# Mutating a nanobody against a DUF2007 domain

The target was a DUF2007 domain-containing protein from a Syntrophomonadaceae bacterium.

Target sequence: MNCPQCKQRLTSQSLTCANCGYDINSANWVLLTKVYPPNDLVIESLLISYGILHKMIRHDIPQMPVTVGPLAEVKVMVPEQVLSEAQALLEEMSQESE

Starting nanobody, numbered sequentially along the chain: EVQLVESGGGLVQPGGSLRLSCAASGSTSGTFLSAWYRQAPGKGRELVAGIFRNGNIYYADSVKGRFTISRDNAKNTLYLQMNSLRPEDTAVYYCAFVRPRGSITDLYHYWGQGTLVTVSS

Every structure and binding outcome here was predicted by computer, not measured.

## The binder face over target V42 to Y50

The first mutant combined F32Q, Y58R and L107V. In the starting binder, F32 lay against target V42 and M93, Y58 against S45 and I48, and L107 against N39 and V42. The predicted effect was negative, and the complex could no longer be placed reliably. Putting polar glutamine between two hydrophobic target residues may have hurt, though either other mutation could have too.

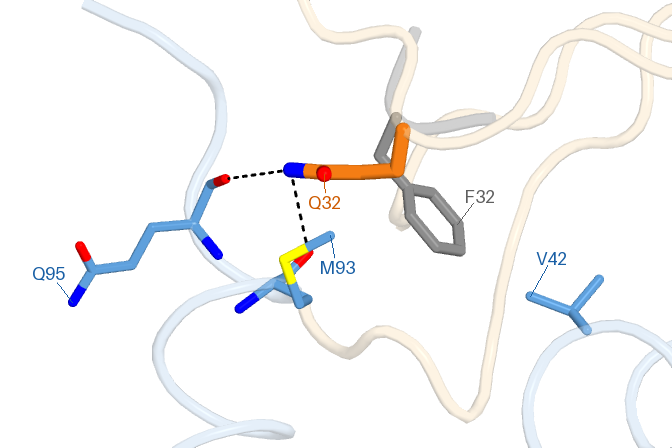
F32Q near target V42, M93 and Q95, with the old side chain gray, the new one orange and target residues blue. These views use one predicted model apiece and draw its polar contacts as dashes; the text goes by what most predictions agree on, which may be fewer bonds.

Next came N56H and S103G. Binder N56 hydrogen-bonded to the backbone of target S49 and leaned on Y50, while S103 only grazed target S94. The modelled interaction was essentially unchanged, so the start remained the running best. Histidine, which can also donate a hydrogen bond, kept both of asparagine's contacts. Nearby, binder Y37 gained a hydrogen bond to target S45, while binder F52 and Y58 slipped off that serine.

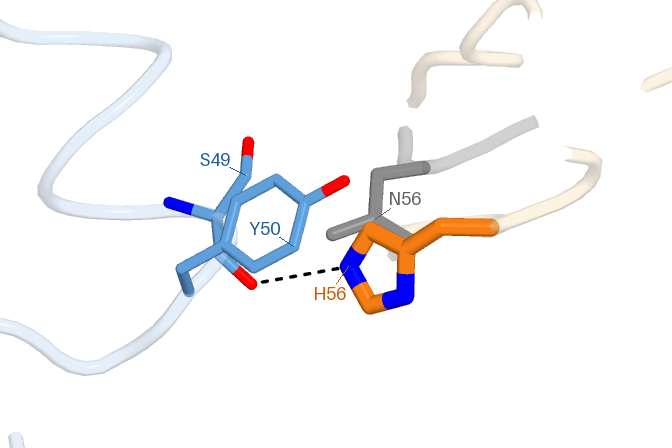
N56H beside target S49 and Y50.

P100F and L107N changed two CDR3 residues, the proline resting on target S94 and the leucine covering target N39 and V42. The pair was computed to be unfavorable, with no dependable binding geometry. Proline restricts the backbone, so replacing it with a bulky ring may have reshaped the loop.

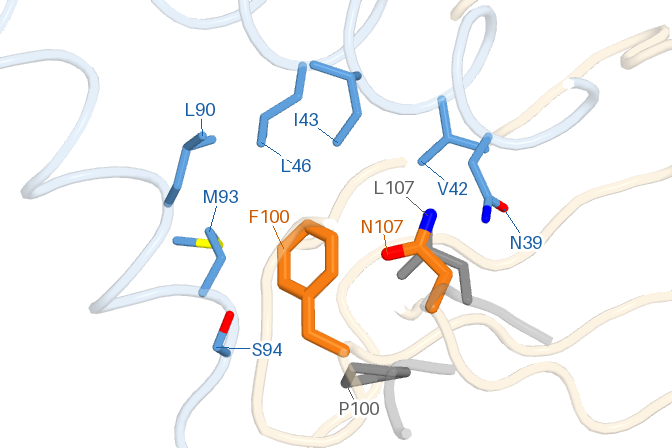
P100F and L107N with target N39, V42, I43, L46, L90, M93 and S94.

Y58W enlarged the ring that sat on target S45 and I48, and L107I moved the branch point of the side chain touching target N39 and V42. The modelled interaction got weaker and the pose became uncertain. Both mutations look conservative, but an indole needs more room and isoleucine crowds its own backbone, so either could have spoiled the fit.

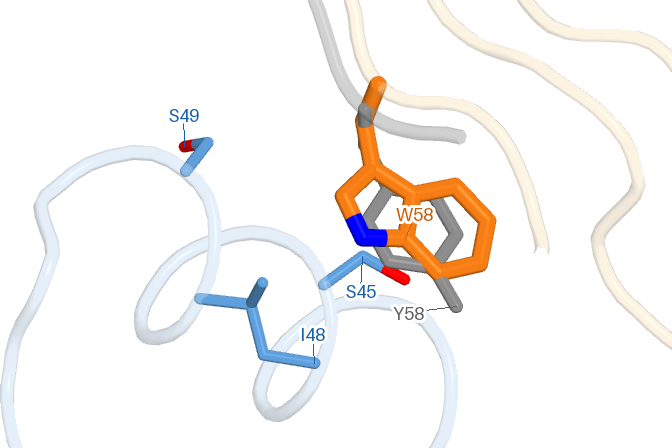
Y58W near target S45, I48 and S49.

N54S and Y58S shortened two CDR2 residues: N54, hydrogen-bonded to target Y50, and Y58, lying over target S45 and I48. The predicted effect was neutral, and neither was kept. Binder S54 preserved the bond through its hydroxyl, and S58 still reached target S45 but not I48. Binder R53 lost its bond to the target M93 backbone, while new packing, including binder F32 against target L46, may have compensated.

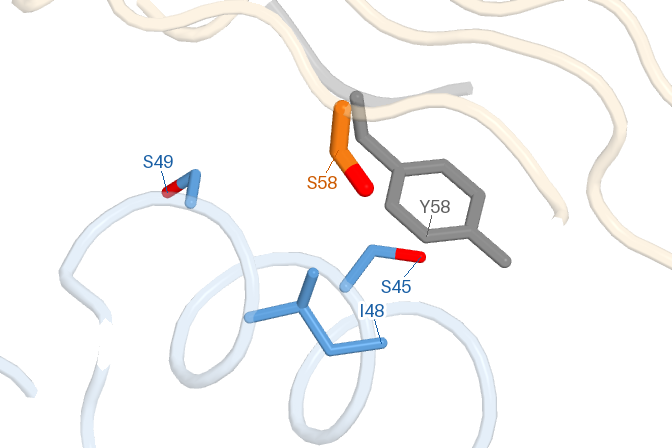
Y58S with target S45, I48 and S49.

## CDR2 and the neighboring loops

F52I was paired with D106N. Binder F52 spanned target S45, L46, S49 and M93, whereas D106 merely brushed target N39. This mutant was computed to be unfavorable. N106 stayed peripheral, and I52 retained only target L46. Binder R53 and N56 also lost contacts, and gains elsewhere did not make up the difference. A flat ring probably covered this stretch of helix better than a short branched chain.

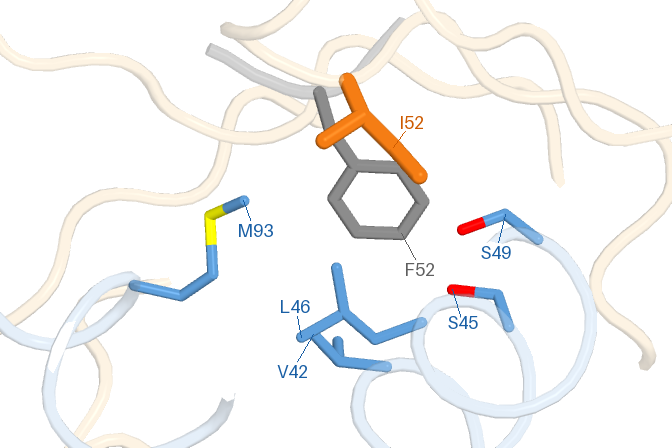
F52I among target V42, S45, L46, S49 and M93.

F52L put leucine on the same patch, together with R99W at a binder position that had no stable target contact. The predicted effect was negative, and no trustworthy pose emerged. Loss of the ring at 52 was a plausible cause, although the added tryptophan could have disturbed CDR3.

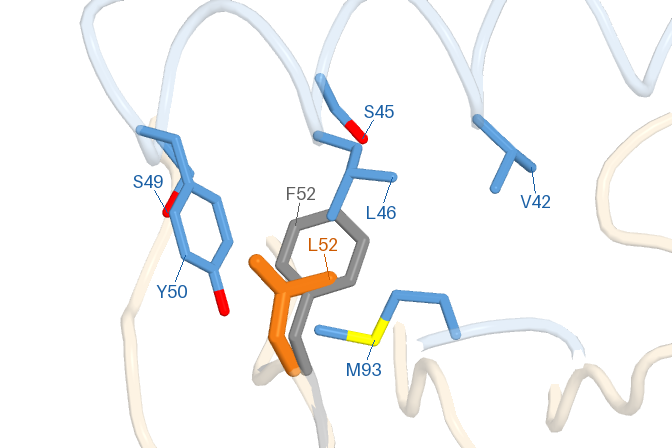
F52L with target V42, S45, L46, S49, Y50 and M93.

The following mutant carried L33I, Y58V and G102V. Binder L33 touched target V42, Y58 touched S45 and I48, and G102 had no regular partner. The modelled interaction stayed about level, leaving the running best in place. Binder I33 still met target V42, V58 kept only S45, and V102 remained out of contact. Binder W111 reached target P38 as several other contacts faded. As with serine, a small uncharged residue seemed acceptable at 58.

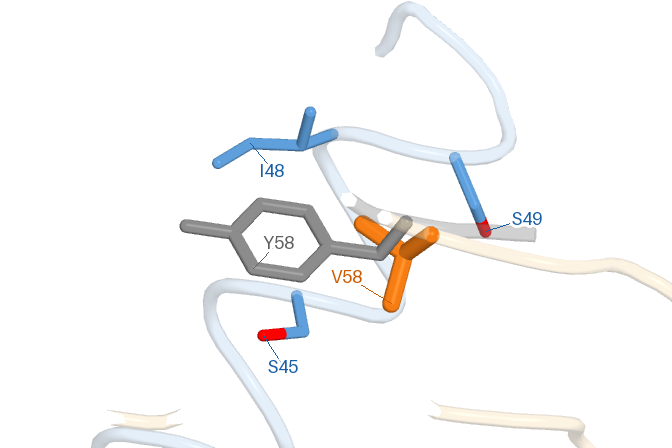
Y58V beside target S45, I48 and S49.

Y58E placed a charge where tyrosine had met target S45 and I48. It came with T105V, at a threonine that nestled against target T33 and V35 and bonded to N39 through its own backbone. Together they were computed to be unfavorable, and the binder's placement was unreliable. Valine nearly matches threonine's shape, which made a carboxylate beside hydrophobic I48 a reasonable suspect, though the lost hydroxyl might also have mattered.

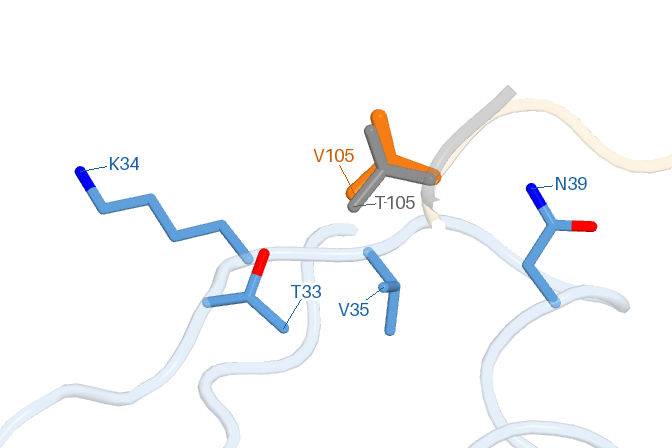
T105V near target T33, K34, V35 and N39.

F52L, N54R and R99N altered the binder's ring over target S45, L46, S49 and M93, its hydrogen-bond partner for target Y50, and an arginine without a steady contact. The modelled interaction weakened, again without a settled pose. Besides the missing ring, arginine may have been too long for a bond that asparagine and serine both made.

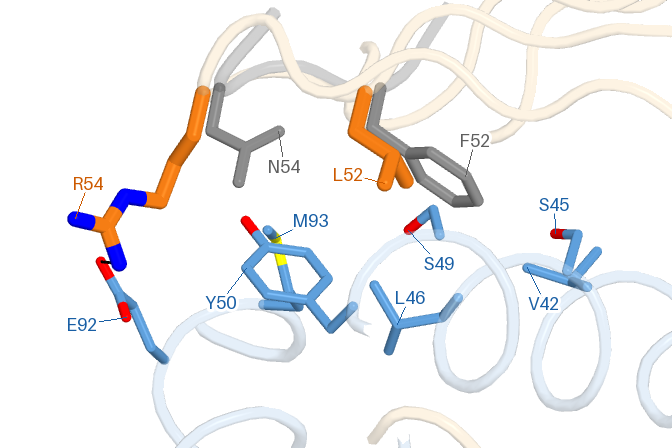
F52L and N54R with target V42, S45, L46, S49, Y50, E92 and M93.

## Around target N39 and M93

I104V trimmed a binder residue seated against target I43, L90 and M93, while D106F replaced the aspartate at the fringe of target N39. The predicted effect was positive, and this mutant became the running best. V104 now touched target L90 and S94, and F106 still only skimmed N39. The backbone hydrogen bond to N39 passed from binder T105 to L107. CDR3 may have settled more comfortably, but neither mutation could be credited alone.

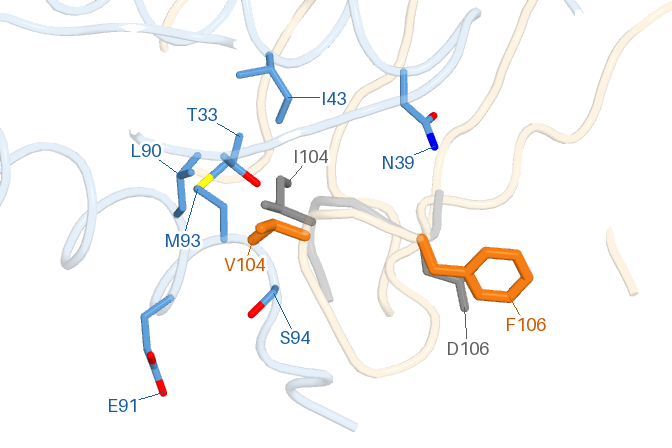
I104V and D106F with target T33, N39, I43, L90, E91, M93 and S94.

On that background came L33I, F52L and S103T. Binder L33 contacted target V42, F52 covered S45, L46 and M93, and S103 lay at the edge of S94. The modelled interaction got much weaker, and the pose could not be trusted. L33I had been tolerated in an earlier combination, whereas each mutant lacking F52 had fared poorly, which pointed toward the ring.

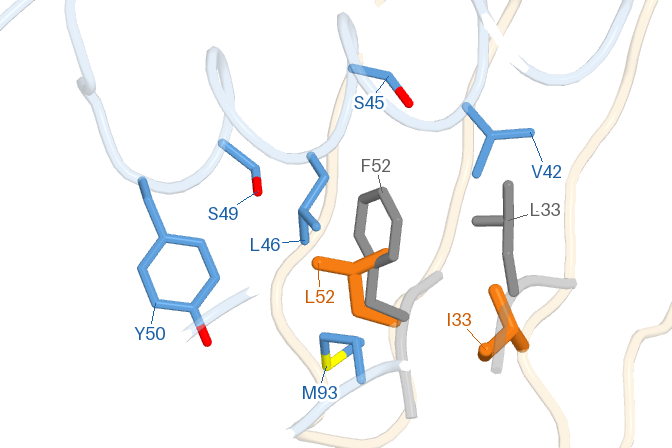
F52L and L33I, with the mutant laid onto the earlier design's pose, near target V42, S45, L46, S49, Y50 and M93.

G30D, N56S and L107I were tested together. Binder G30 was just within reach of target S97, N56 leaned on Y50, and L107 lay against N39 and V42, its backbone bonded to N39. The combination was computed to be strongly unfavorable, with no credible pose. This echoed the earlier mutants with valine or isoleucine at 107, suggesting that branching near the backbone suited the site poorly, although it was never tested alone.

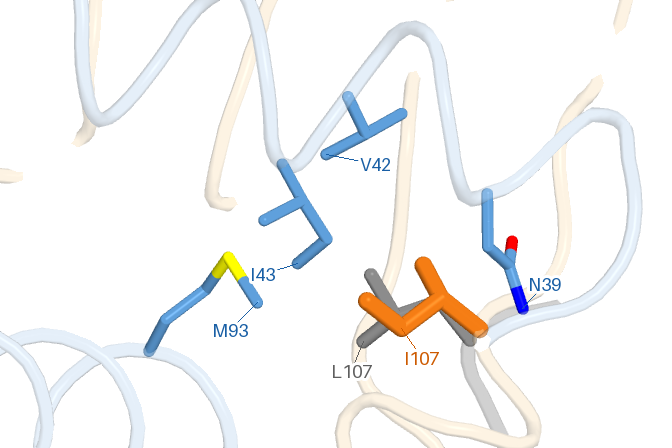
L107I with target N39, V42, I43 and M93.

S34G, N54T and L107S followed. Binder S34 had no lasting target contact, N54 bonded to target Y50, and L107 held N39 and V42 as before. The modelled interaction got stronger, and all three mutations entered the running best. G34 made no steady contact. T54 kept the Y50 bond and added packing against target M93, plausibly through its methyl group. S107 gave up leucine's packing but kept the backbone bond to N39, so that packing appeared dispensable. Binder V104 also regained target I43 and M93, while F52 traded M93 for S49.

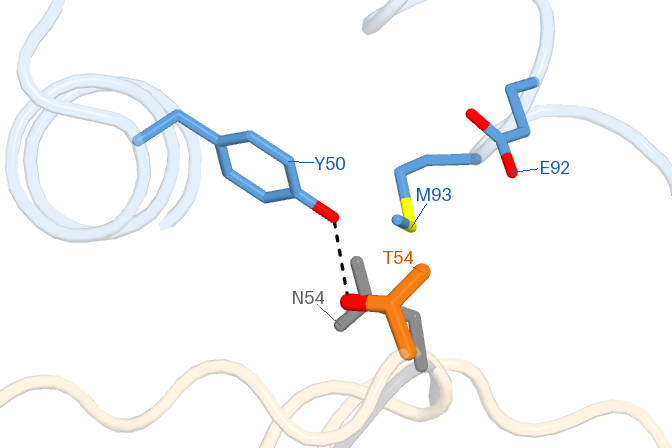
N54T beside target Y50, E92 and M93.

## The rim and the target's C-terminal end

G30L, I57R and F106L changed binder residues that only grazed target S97, S49 and N39, respectively. The predicted effect was strongly negative. None of the replacements made a steady contact, and losing such marginal contacts hardly explained so large a drop. A change in loop shape was possible, since glycine permits backbone angles that leucine disfavors.

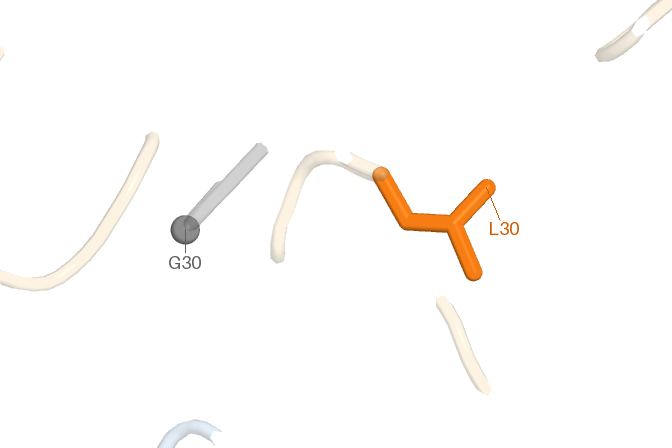
G30L, with the old binder laid onto the new pose and no target residue close enough to draw.

G30N, L33F and N56Y involved the glycine near target S97, the leucine on target V42, and the asparagine that bonded to the target S49 backbone and touched Y50. The modelled interaction became far weaker. Binder N30 stayed marginal, while F33 left V42 and only brushed S45. Binder Y56 lay against S49 and Y50 but lacked the hydrogen bond. The larger rings apparently failed to replace the original interactions, and losing the glycine may have added to the cost.

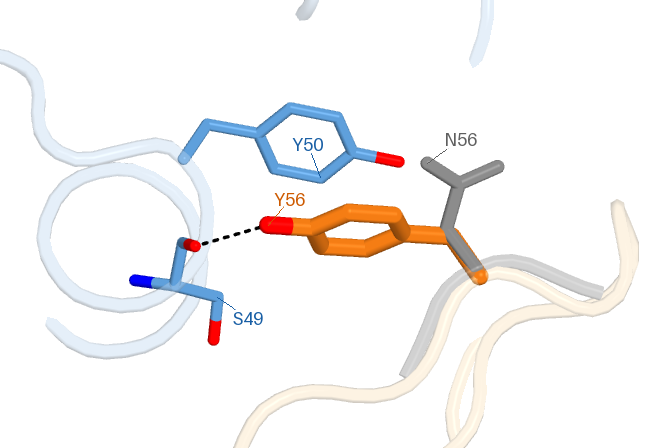
N56Y, with the old binder laid onto the new pose, beside target S49 and Y50.

T54N and V104I restored two starting residues, alongside S107N. Binder T54 engaged target Y50 and M93, V104 touched I43, L90, M93 and S94 with a backbone bond to S94, and the S107 backbone bonded to N39. This was computed to be highly unfavorable, so the running best stood. Yet N54 and I104 kept the same contacts, so reaching M93 did not require threonine's methyl after all. N107 still hydrogen-bonded to target N39 and also pressed against it. Binder F52 lost target S49 and R53 gained a bond to the M93 backbone, but these shifts did not account for the size of the loss.

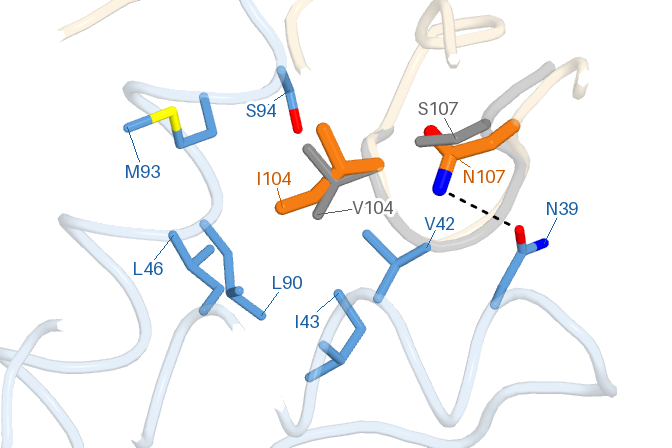
V104I and S107N with target N39, V42, I43, L46, L90, M93 and S94.

Then came R53K, S103Y and F106D. Binder R53 bonded to the backbone of target E92 and Q95 and touched M93, while S103 and F106 only skirted target S94 and N39. The predicted effect was positive, and all three were kept. K53 preserved those contacts and added packing against E92. Y103 lay on target L90 and S94, and binder T105 reached target I43. The restored D106 remained peripheral, suggesting phenylalanine had not been essential. Tyrosine's broader coverage of the helix was a plausible contributor, though it was not isolated.

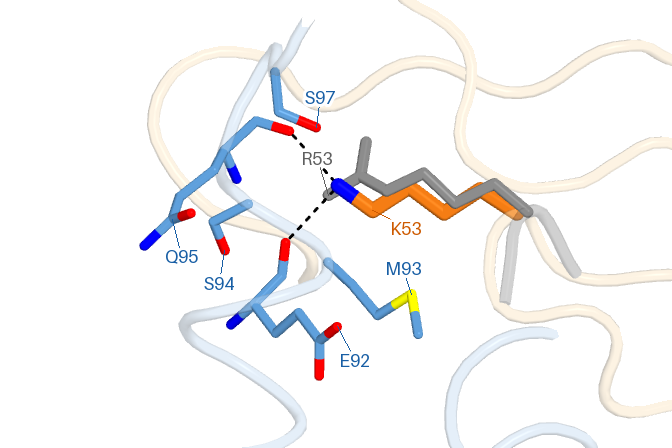
R53K near target E92, M93, S94, Q95 and S97.

That mutant was the overall best, differing from the start by S34G, R53K, N54T, S103Y, I104V and L107S. Its modelled interaction was far stronger than the starting one, with a confidently predicted interface.

Final sequence: EVQLVESGGGLVQPGGSLRLSCAASGSTSGTFLGAWYRQAPGKGRELVAGIFKTGNIYYADSVKGRFTISRDNAKNTLYLQMNSLRPEDTAVYYCAFVRPRGYVTDSYHYWGQGTLVTVSS

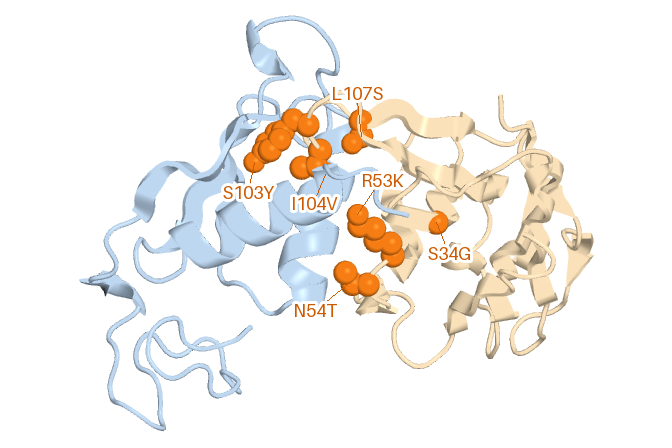
The final complex, with the target pale blue, the binder pale orange and side chains that differ from the start as orange spheres.

## What this target wants

The predictions favored hydrophobic coverage of the target's helices. Binder F32 and L33 covered target V42, with F32 also on M93, and the F52 ring spanned target S45, L46 and S49. Binder V104 and Y103 shared target L90, while T105 met target T33, V35 and I43. Framework Y37 and L47 rested on target L41, and binder H109 on target P38.

Around that core, the models favored compact hydrogen-bonding residues at binder 54 and 56 for target Y50 and the S49 backbone, and a basic residue at 53 for the E92 and Q95 backbone. The binder backbone at 105 and 107 held target N39, with serine the preferred side chain at 107. Binder R99 finished in a salt bridge with target E96.

The predictions argued against replacing binder F52 with an aliphatic residue, replacing G30, putting a charge or tryptophan at 58, and putting valine, isoleucine or asparagine at 107. Each of these was tested only alongside other mutations, so they are patterns in the predictions and not isolated effects.